Engineer: The target is a Fido domain-containing protein from the PVC group: MEQPAFLTWELMVVLHRISLEEWGGIDGVRDRAGLESALGSAENVFFYGGGDLHEIAAAYAFHLAESQGFLDGNKRTAIACATTFLEFNGCIDHAEDLVLYDAMIAIARQEMDKAGLAAVLRAQFPRR

The starting nanobody is: EVQLVESGGGLVQAGGSLRLSCVASGITSEIYFMAWYRQPPGNERDWVATIHRNRLYYADSVKGRFTVSRDNAKNTLYLQMNSLEPEDTATYYCWDGIRNIWGQGTLVTVSS

Backbone model:
């Protein structure tokens, strides 16, 4: 697999601002190192794990939400990052409104793991 | 290969207006995710505005004064800046969020 176009810090921050504009919340970074670590963890799925696009996207969503690195909007930003990564890398957006948010709630309740989230993302963002 | 070239900067009096252009060469698809940033002298680069899909987003400091638009036929992103204040003085940069590519910048100076 060719190297995917990975998310940058700047793109993540813009997606966070978009999330706050749509859903509300307080702007701000609580833990910059945690956010940087989350971005790197997702890249490592490709470089060290041999993961596909959906496994990388699931790692973005999982680690960004778990970092709690923003003051507000961590789950929605995590979703936006994962879905934007998939779109940038050639996947088609067939997502239903609440499916991804419900998956993030299941992650937070430890009822779903990263592999489960990757499966949800495969169903919602098939490759073109 | 994609290149971004900003233009339209210059000196303007407070209360005045300017329109910045960012021409994206080498893009074969529509403008999808782009932003304007600015770097005031001696400061870090600050986000100004974003177009994402068909939605527009603005920093609080520019809401109501600045407007982003695009012309897909010309592969050009615009920033219309009205009611300019000395605090708007900065080098303005165009950014392609998909490819993480920056333009060279265009200087806007707002005098009182």
């Amino acid at each position: 697999m060719e190297q995917p176009a990975f998310l940058t810090w700047e793109l993540m921050v813009v997606l966070h601002r978009i999330s706050l504009e749509e859903w509300g919340g307080i702007d701000g970074v609580r833990d910059r190192a945690g956010l940087e670590s989350a971005l790197g963890s997702a890249e490592n799925v490709f470089f060290y794990g041999g993961g596909d696009l959906h496994e990388i996207a699931a790692a973005y969503a999982f680690h960004l939400a778990e970092s709690q690195g923003f003051l507000d909007g961590n789950k929605r930003t995590a979703i936006a990052c994962a879905t934007t990564f998939l779109e940038f890398n050639g996947c088609i957006d067939h997502a239903e409104d609440l499916v991804l948010y419900d998956a993030m709630i299941a992650i937070a309740r430890q009822e779903m793991d990263k592999a489960g989230l990757a499966a949800v993302l495969r169903a919602q963002f098939p490759r073109r | 290969e994609v290149q971004l070239v900003e233009s339209g900067g210059g000196l303007v009096q407070a209360g005045g207006s300017l329109r910045l252009s960012c021409v994206a060469s080498g893009i074969t698809s529509e403008i999808y995710f782009m932003a304007w940033y600015r770097q005031p002298p001696g400061n870090e680069r600050d986000w100004v505005a974003t177009i994402h899909r068909n939605r527009l987003y603005y920093a609080d400091s520019v809401k109501g004064r600045f407007t982003v638009s695009r012309d897909n036929a010309k592969n050009t992103l615009y920033l219309q800046m009205n009611s300019l204040e000395p605090e708007d003085t900065a080098t303005y940069y165009c950014w392609d969020g998909i490819r993480n590519i920056w333009g060279q910048g265009t200087l806007v100076t707002v005098s009182s």

How does it sit?

Analyst: All structures and outcomes here come from computation, not experiment. Numbering is sequential along each chain, without an antibody scheme.

The binder covers a mostly helical surface. Its Phe33, Trp95 and Ile98 meet a hydrophobic patch including target Leu11, Val14, Leu15 and Phe88. Its CDR2 faces acidic residues: Arg53 pairs with target Glu87, while Arg55 and Tyr57 engage target Glu22.

Engineer: Assume tyrosine in place of Phe33, phenylalanine in place of Tyr57 and leucine in place of Gly97. Is binding predicted to drop?

Analyst: Yes, it is predicted to drop. Phenylalanine lacks the hydroxyl Tyr57 offers target Glu22, while the other swaps add polarity and bulk by the hydrophobic patch. No reliable pose emerges, so these are only possible causes.

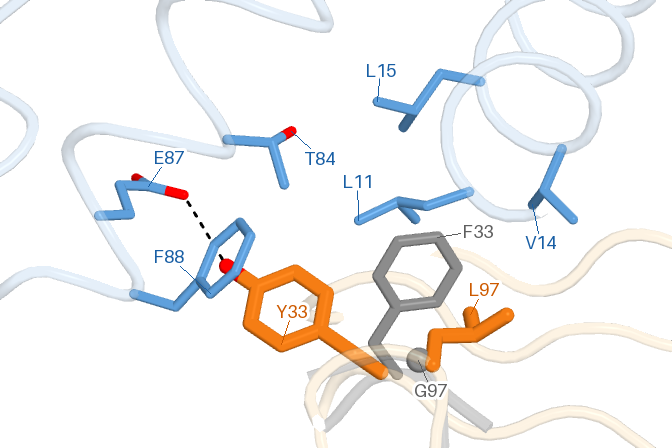
Tyrosine at 33 and leucine at 97 by target Leu11, Leu15 and Phe88, with old side chains gray, new ones orange and target residues blue. Here and below, any dashes link polar atoms that lie close in one sampled model; the text counts only contacts that most of the models share.

Engineer: Were the binder to carry leucine in place of Tyr57, glutamate in place of Ile98 and tyrosine in place of Asn100, how would it fare?

Analyst: Likely worse than the parent, our best design so far. Its placement is uncertain, but leucine cannot keep the hydrogen bond to target Glu22, and glutamate may poorly suit target Phe88. Position 100, previously against target Thr8, also grows bulkier.

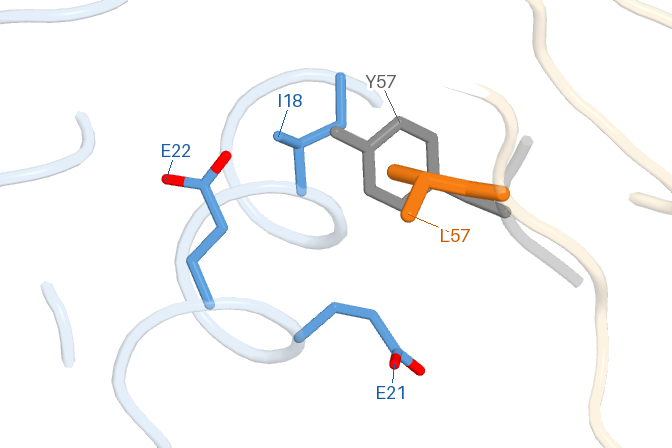
Leucine at 57, with target Ile18, Glu21 and Glu22.

Engineer: Is affinity lost or gained with tryptophan in place of Tyr32, alanine in place of Arg53 and tyrosine in place of Trp95?

Analyst: A loss is predicted. In the parent, Tyr32 and Arg53 both bond to target Glu87, and Trp95 covers target Glu10, Leu11 and Val14. Alanine cannot make a salt bridge, but without a dependable pose the cause stays open.

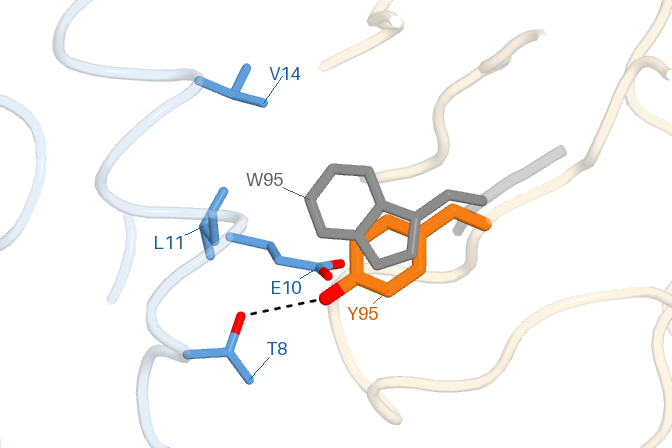
Tyrosine at 95, with target Glu10, Leu11 and Val14.

Engineer: Indicate whether tyrosine in place of Phe33, asparagine in place of His52 and serine in place of Arg53 raise, lower or preserve binding.

Analyst: They lower predicted binding. His52 only grazes target Leu15 and Ile18, whereas Arg53 has a salt bridge to lose. The new contacts are unresolved. Both Tyr33 variants fall short, suggesting the patch dislikes a hydroxyl, though neither isolates it.

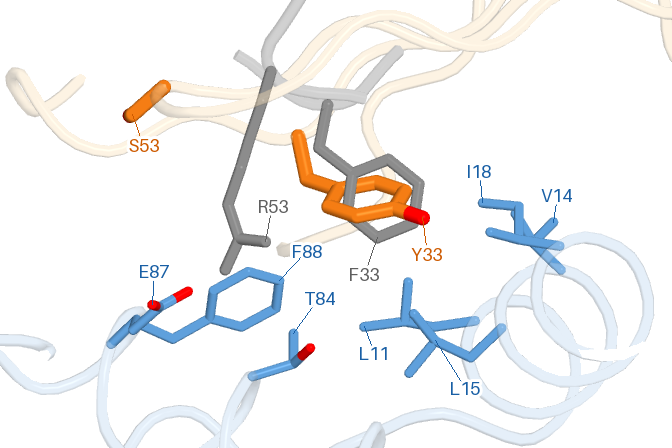
Tyrosine at 33 and serine at 53, with target Leu15, Glu87 and Phe88.

Engineer: With just arginine in place of Tyr57, how well does it bind?

Analyst: Less well than before, by prediction. Arginine might seem suited to target Glu21 and Glu22, yet the variant finds no convincing pose. Charge apparently cannot replace the ring lying across those residues and Ile18.

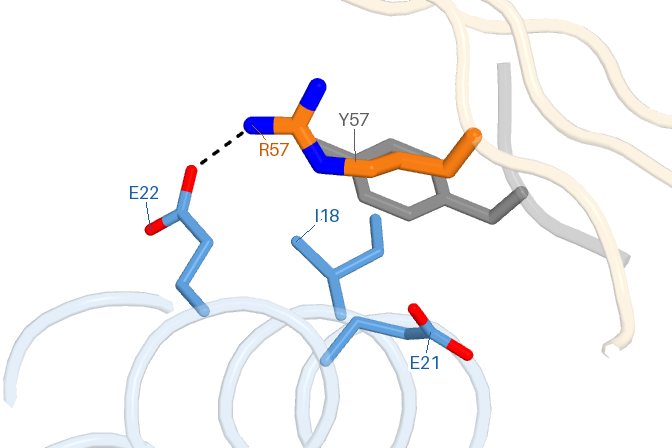
Arginine at 57, with target Ile18, Glu21 and Glu22.

Engineer: Would a variant with aspartate in place of Asn100 beat the parent?

Analyst: Most likely, yes, and the swap carries forward. This CDR3 position rests against target Thr8 before and after. Aspartate adds negative charge in a similar shape, but the contacts do not explain the gain.

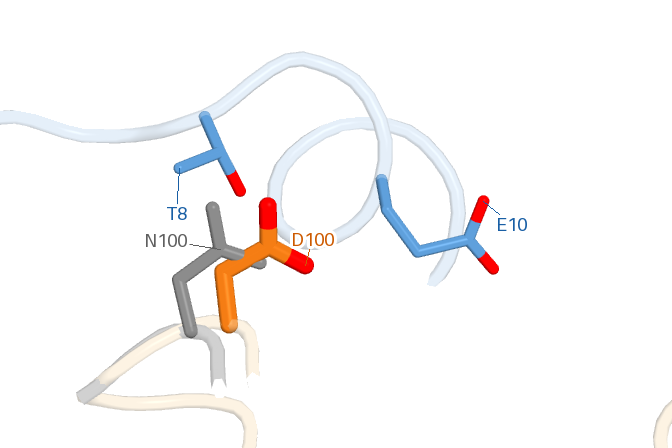
Aspartate at 100, with target Thr8 and Glu10.

Engineer: Assume arginine in place of His52, alanine in place of Gly97 and leucine in place of Ile98. Is binding predicted to drop?

Analyst: No, it is predicted to rise greatly, making this the parent. Where histidine hardly reaches, Arg52 lies along target Leu15 and Ile18 and hydrogen-bonds to Thr84. Ala97 firms up contact with target Phe88, which Leu98 still touches. Better filling of the interface probably helps, though no swap earns sole credit.

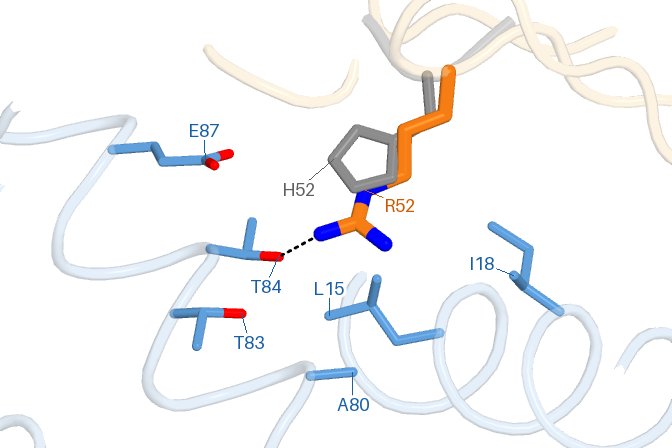
Arginine at 52, with target Leu15, Ile18 and Thr84.

Engineer: How would it fare with tyrosine in place of Arg52, lysine in place of Arg55 and valine in place of Ala97?

Analyst: Likely far worse than the parent. Positions 52 and 55 keep their contacts, but Val97 meets target Leu11 and Val14 instead of Phe88. Binder Phe33 also loses Phe88, and framework Tyr37 switches from target Glu10 to Arg17. Added bulk may disturb the surrounding fit.

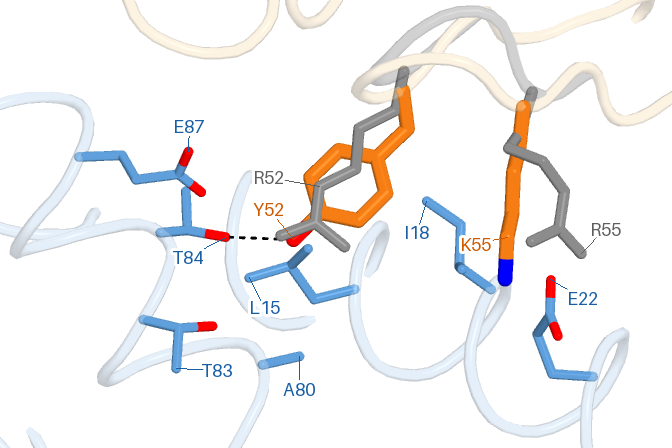
Tyrosine at 52 and lysine at 55, with target Leu15, Glu22 and Thr84.

Engineer: Does lysine in place of Arg55 alone lose or gain affinity?

Analyst: Neither, by prediction, so the parent stays. Lysine retains the salt bridge to target Glu22, although binder Ala97 slips off target Phe88. That points to the other swaps as the source of the previous loss.

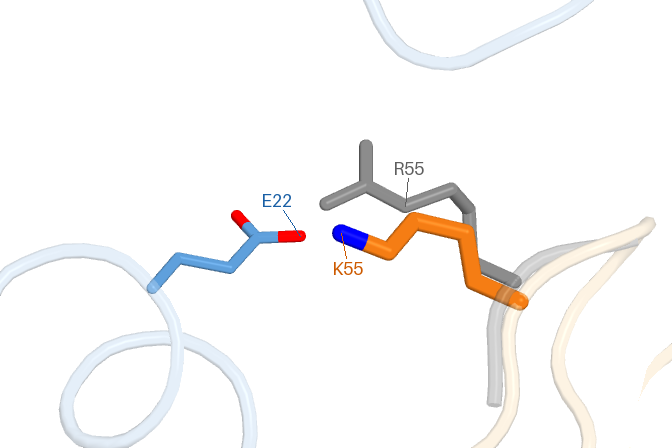
Lysine at 55, with target Glu22.

Engineer: Indicate whether histidine in place of Arg55 raises, lowers or preserves binding.

Analyst: It roughly preserves predicted binding, and is not kept. The bridge to target Glu22 disappears with nothing lasting in its place, so it seems to contribute little.

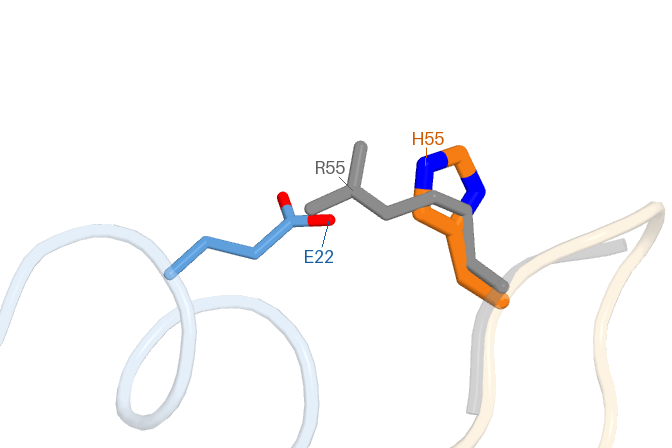
Histidine at 55, with target Glu22.

Engineer: After leucine in place of Arg52, threonine in place of Arg53 and lysine in place of Tyr58, how well does it bind?

Analyst: Far less well, the prediction says. Position 52 gives up target Leu15, Ile18 and Thr84, and position 53 loses its salt bridges to target Glu87 and Asp93. Position 58 only brushes target Glu21 either way. Shortening both arginines probably loosens CDR2's hold.

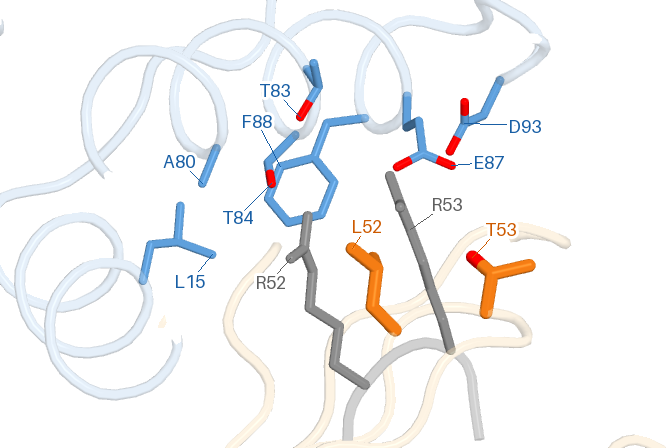
Leucine at 52 and threonine at 53, with target Thr84, Glu87 and Asp93.

Engineer: Would a variant with glutamate in place of Arg53, lysine in place of Arg55 and glycine in place of Leu98 beat the parent?

Analyst: Probably not; they'd be even, so the parent stays. Glu53 loses both salt bridges, Lys55 keeps its own, and Gly98 scarcely reaches target Phe88. A new bridge from binder Glu44 to target Arg32 may compensate. Arg53 looks replaceable, which casts suspicion on position 52 in the previous variant.

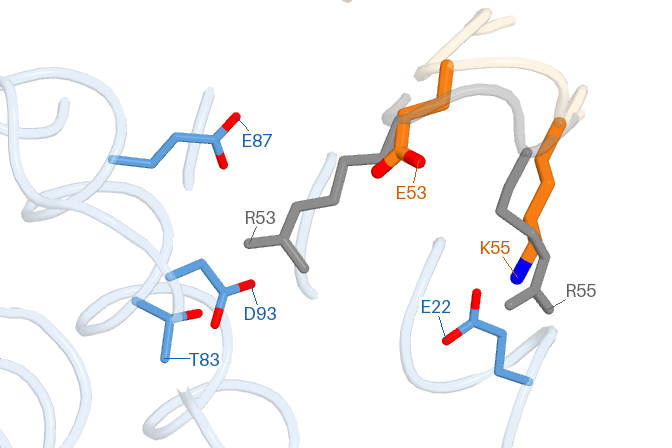
Glutamate at 53 and lysine at 55, with target Glu22, Glu87 and Asp93.

Engineer: Assume glycine in place of Ser29, histidine in place of Arg53 and threonine in place of Leu56. Is binding predicted to drop?

Analyst: No, it is predicted to rise, and all three carry forward. His53 trades the salt bridges for a hydrogen bond to target Glu87. Positions 29 and 56 have no lasting contact before or after. Binder Arg52, Tyr58 and Trp102 gain contacts with target Thr84, Glu21 and Glu10 respectively, so the benefit may be indirect.

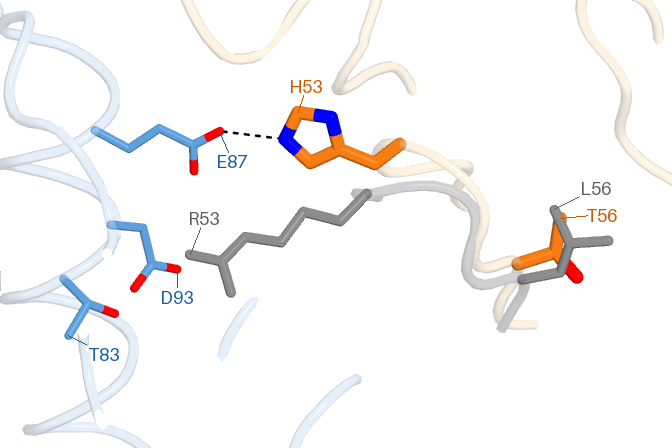
Histidine at 53 and threonine at 56, with target Thr83, Glu87 and Asp93.

Engineer: Were it to carry asparagine in place of Tyr32, lysine in place of Tyr57 and glutamate in place of Asp100, how would it fare?

Analyst: Likely far worse than the parent. Position 32 releases target Glu87 and Phe88, and position 100 leaves Thr8. Lys57 lies against target Glu22 and Trp23 without tyrosine's hydrogen bond. The whole binder shifts, suggesting the aromatic rings help position it.

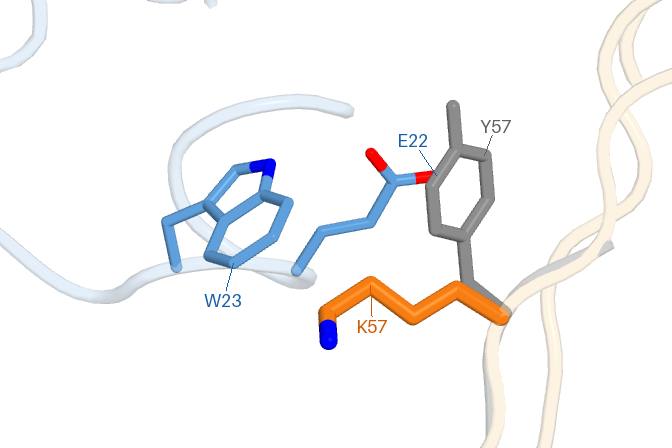
Lysine at 57, with target Glu22 and Trp23 and the old binder laid onto the new pose.

Engineer: Is affinity lost or gained with asparagine in place of Thr50, glutamate in place of Tyr57 and serine in place of Leu98?

Analyst: It is expected to fall. Asn50 still skims target Val14 and Ile18, and Ser98 still meets Phe88. Glu57 keeps target Ile18 but loses Glu21 and Glu22, plausibly through charge repulsion. Binder Phe33 and Trp95 also lose some hydrophobic contact.

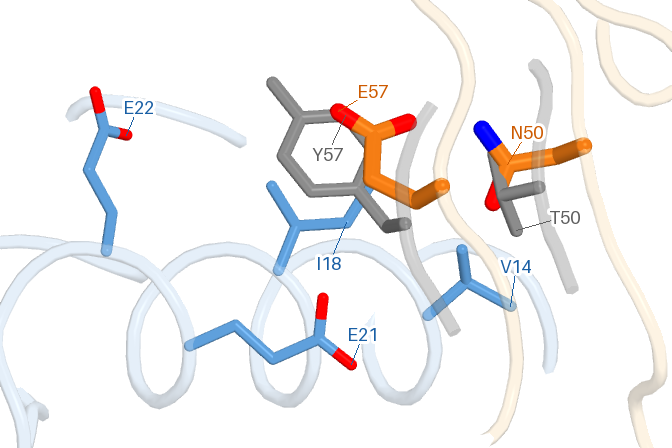
Glutamate at 57 and asparagine at 50, with target Val14, Ile18, Glu21 and Glu22.

Engineer: Indicate whether proline in place of Ala97 raises, lowers or preserves binding.

Analyst: It roughly preserves modelled binding, so alanine stays. Proline sits against target Leu11 and Phe88, which alanine only grazes in this parent, but the closer contact brings no clear benefit.

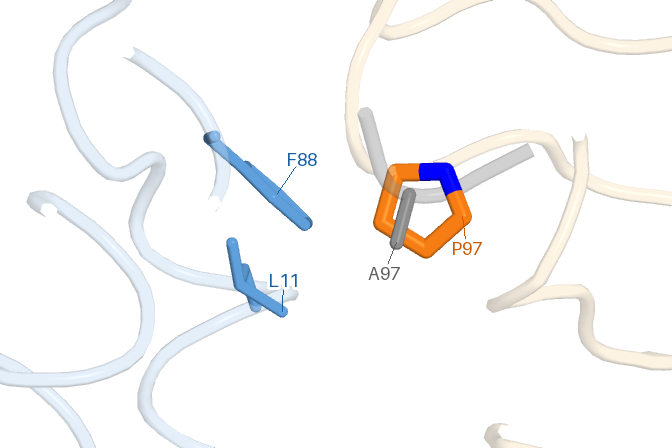
Proline at 97, with target Leu11 and Phe88.

Engineer: Which design is best overall?

Analyst: This one: EVQLVESGGGLVQAGGSLRLSCVASGITGEIYFMAWYRQPPGNERDWVATIRHNRTYYADSVKGRFTVSRDNAKNTLYLQMNSLEPEDTATYYCWDALRDIWGQGTLVTVSS

It carries Gly29, Arg52, His53, Thr56, Ala97, Leu98 and Asp100. It is predicted to bind far better than the start, with a confidently modelled interface.

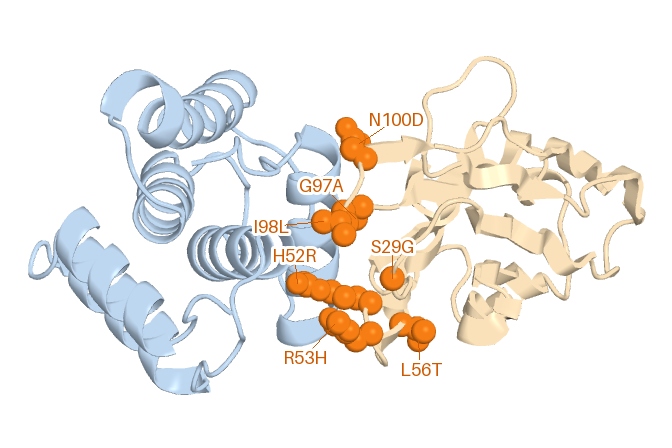
The final complex, with target pale blue, binder pale orange and side chains changed from the start as orange spheres.

Engineer: What does this target want from a binder?

Analyst: The predictions favor aromatic binder residues Tyr32, Phe33 and Trp95 over the hydrophobic patch, and Tyr57 across target Ile18, Glu21 and Glu22. They also favor aspartate at binder position 100 and a long, hydrogen-bonding arginine at 52, reaching target Thr84 and Glu87. Binder positions 53, 55 and 98 look more forgiving, and 97 accepts alanine or proline.

They argue against replacing Tyr57, since every variant that does so falls short. Less certainly, because the evidence comes from combined swaps, they disfavor a hydroxyl at 33, leucine or tyrosine at 52, and valine or leucine at 97.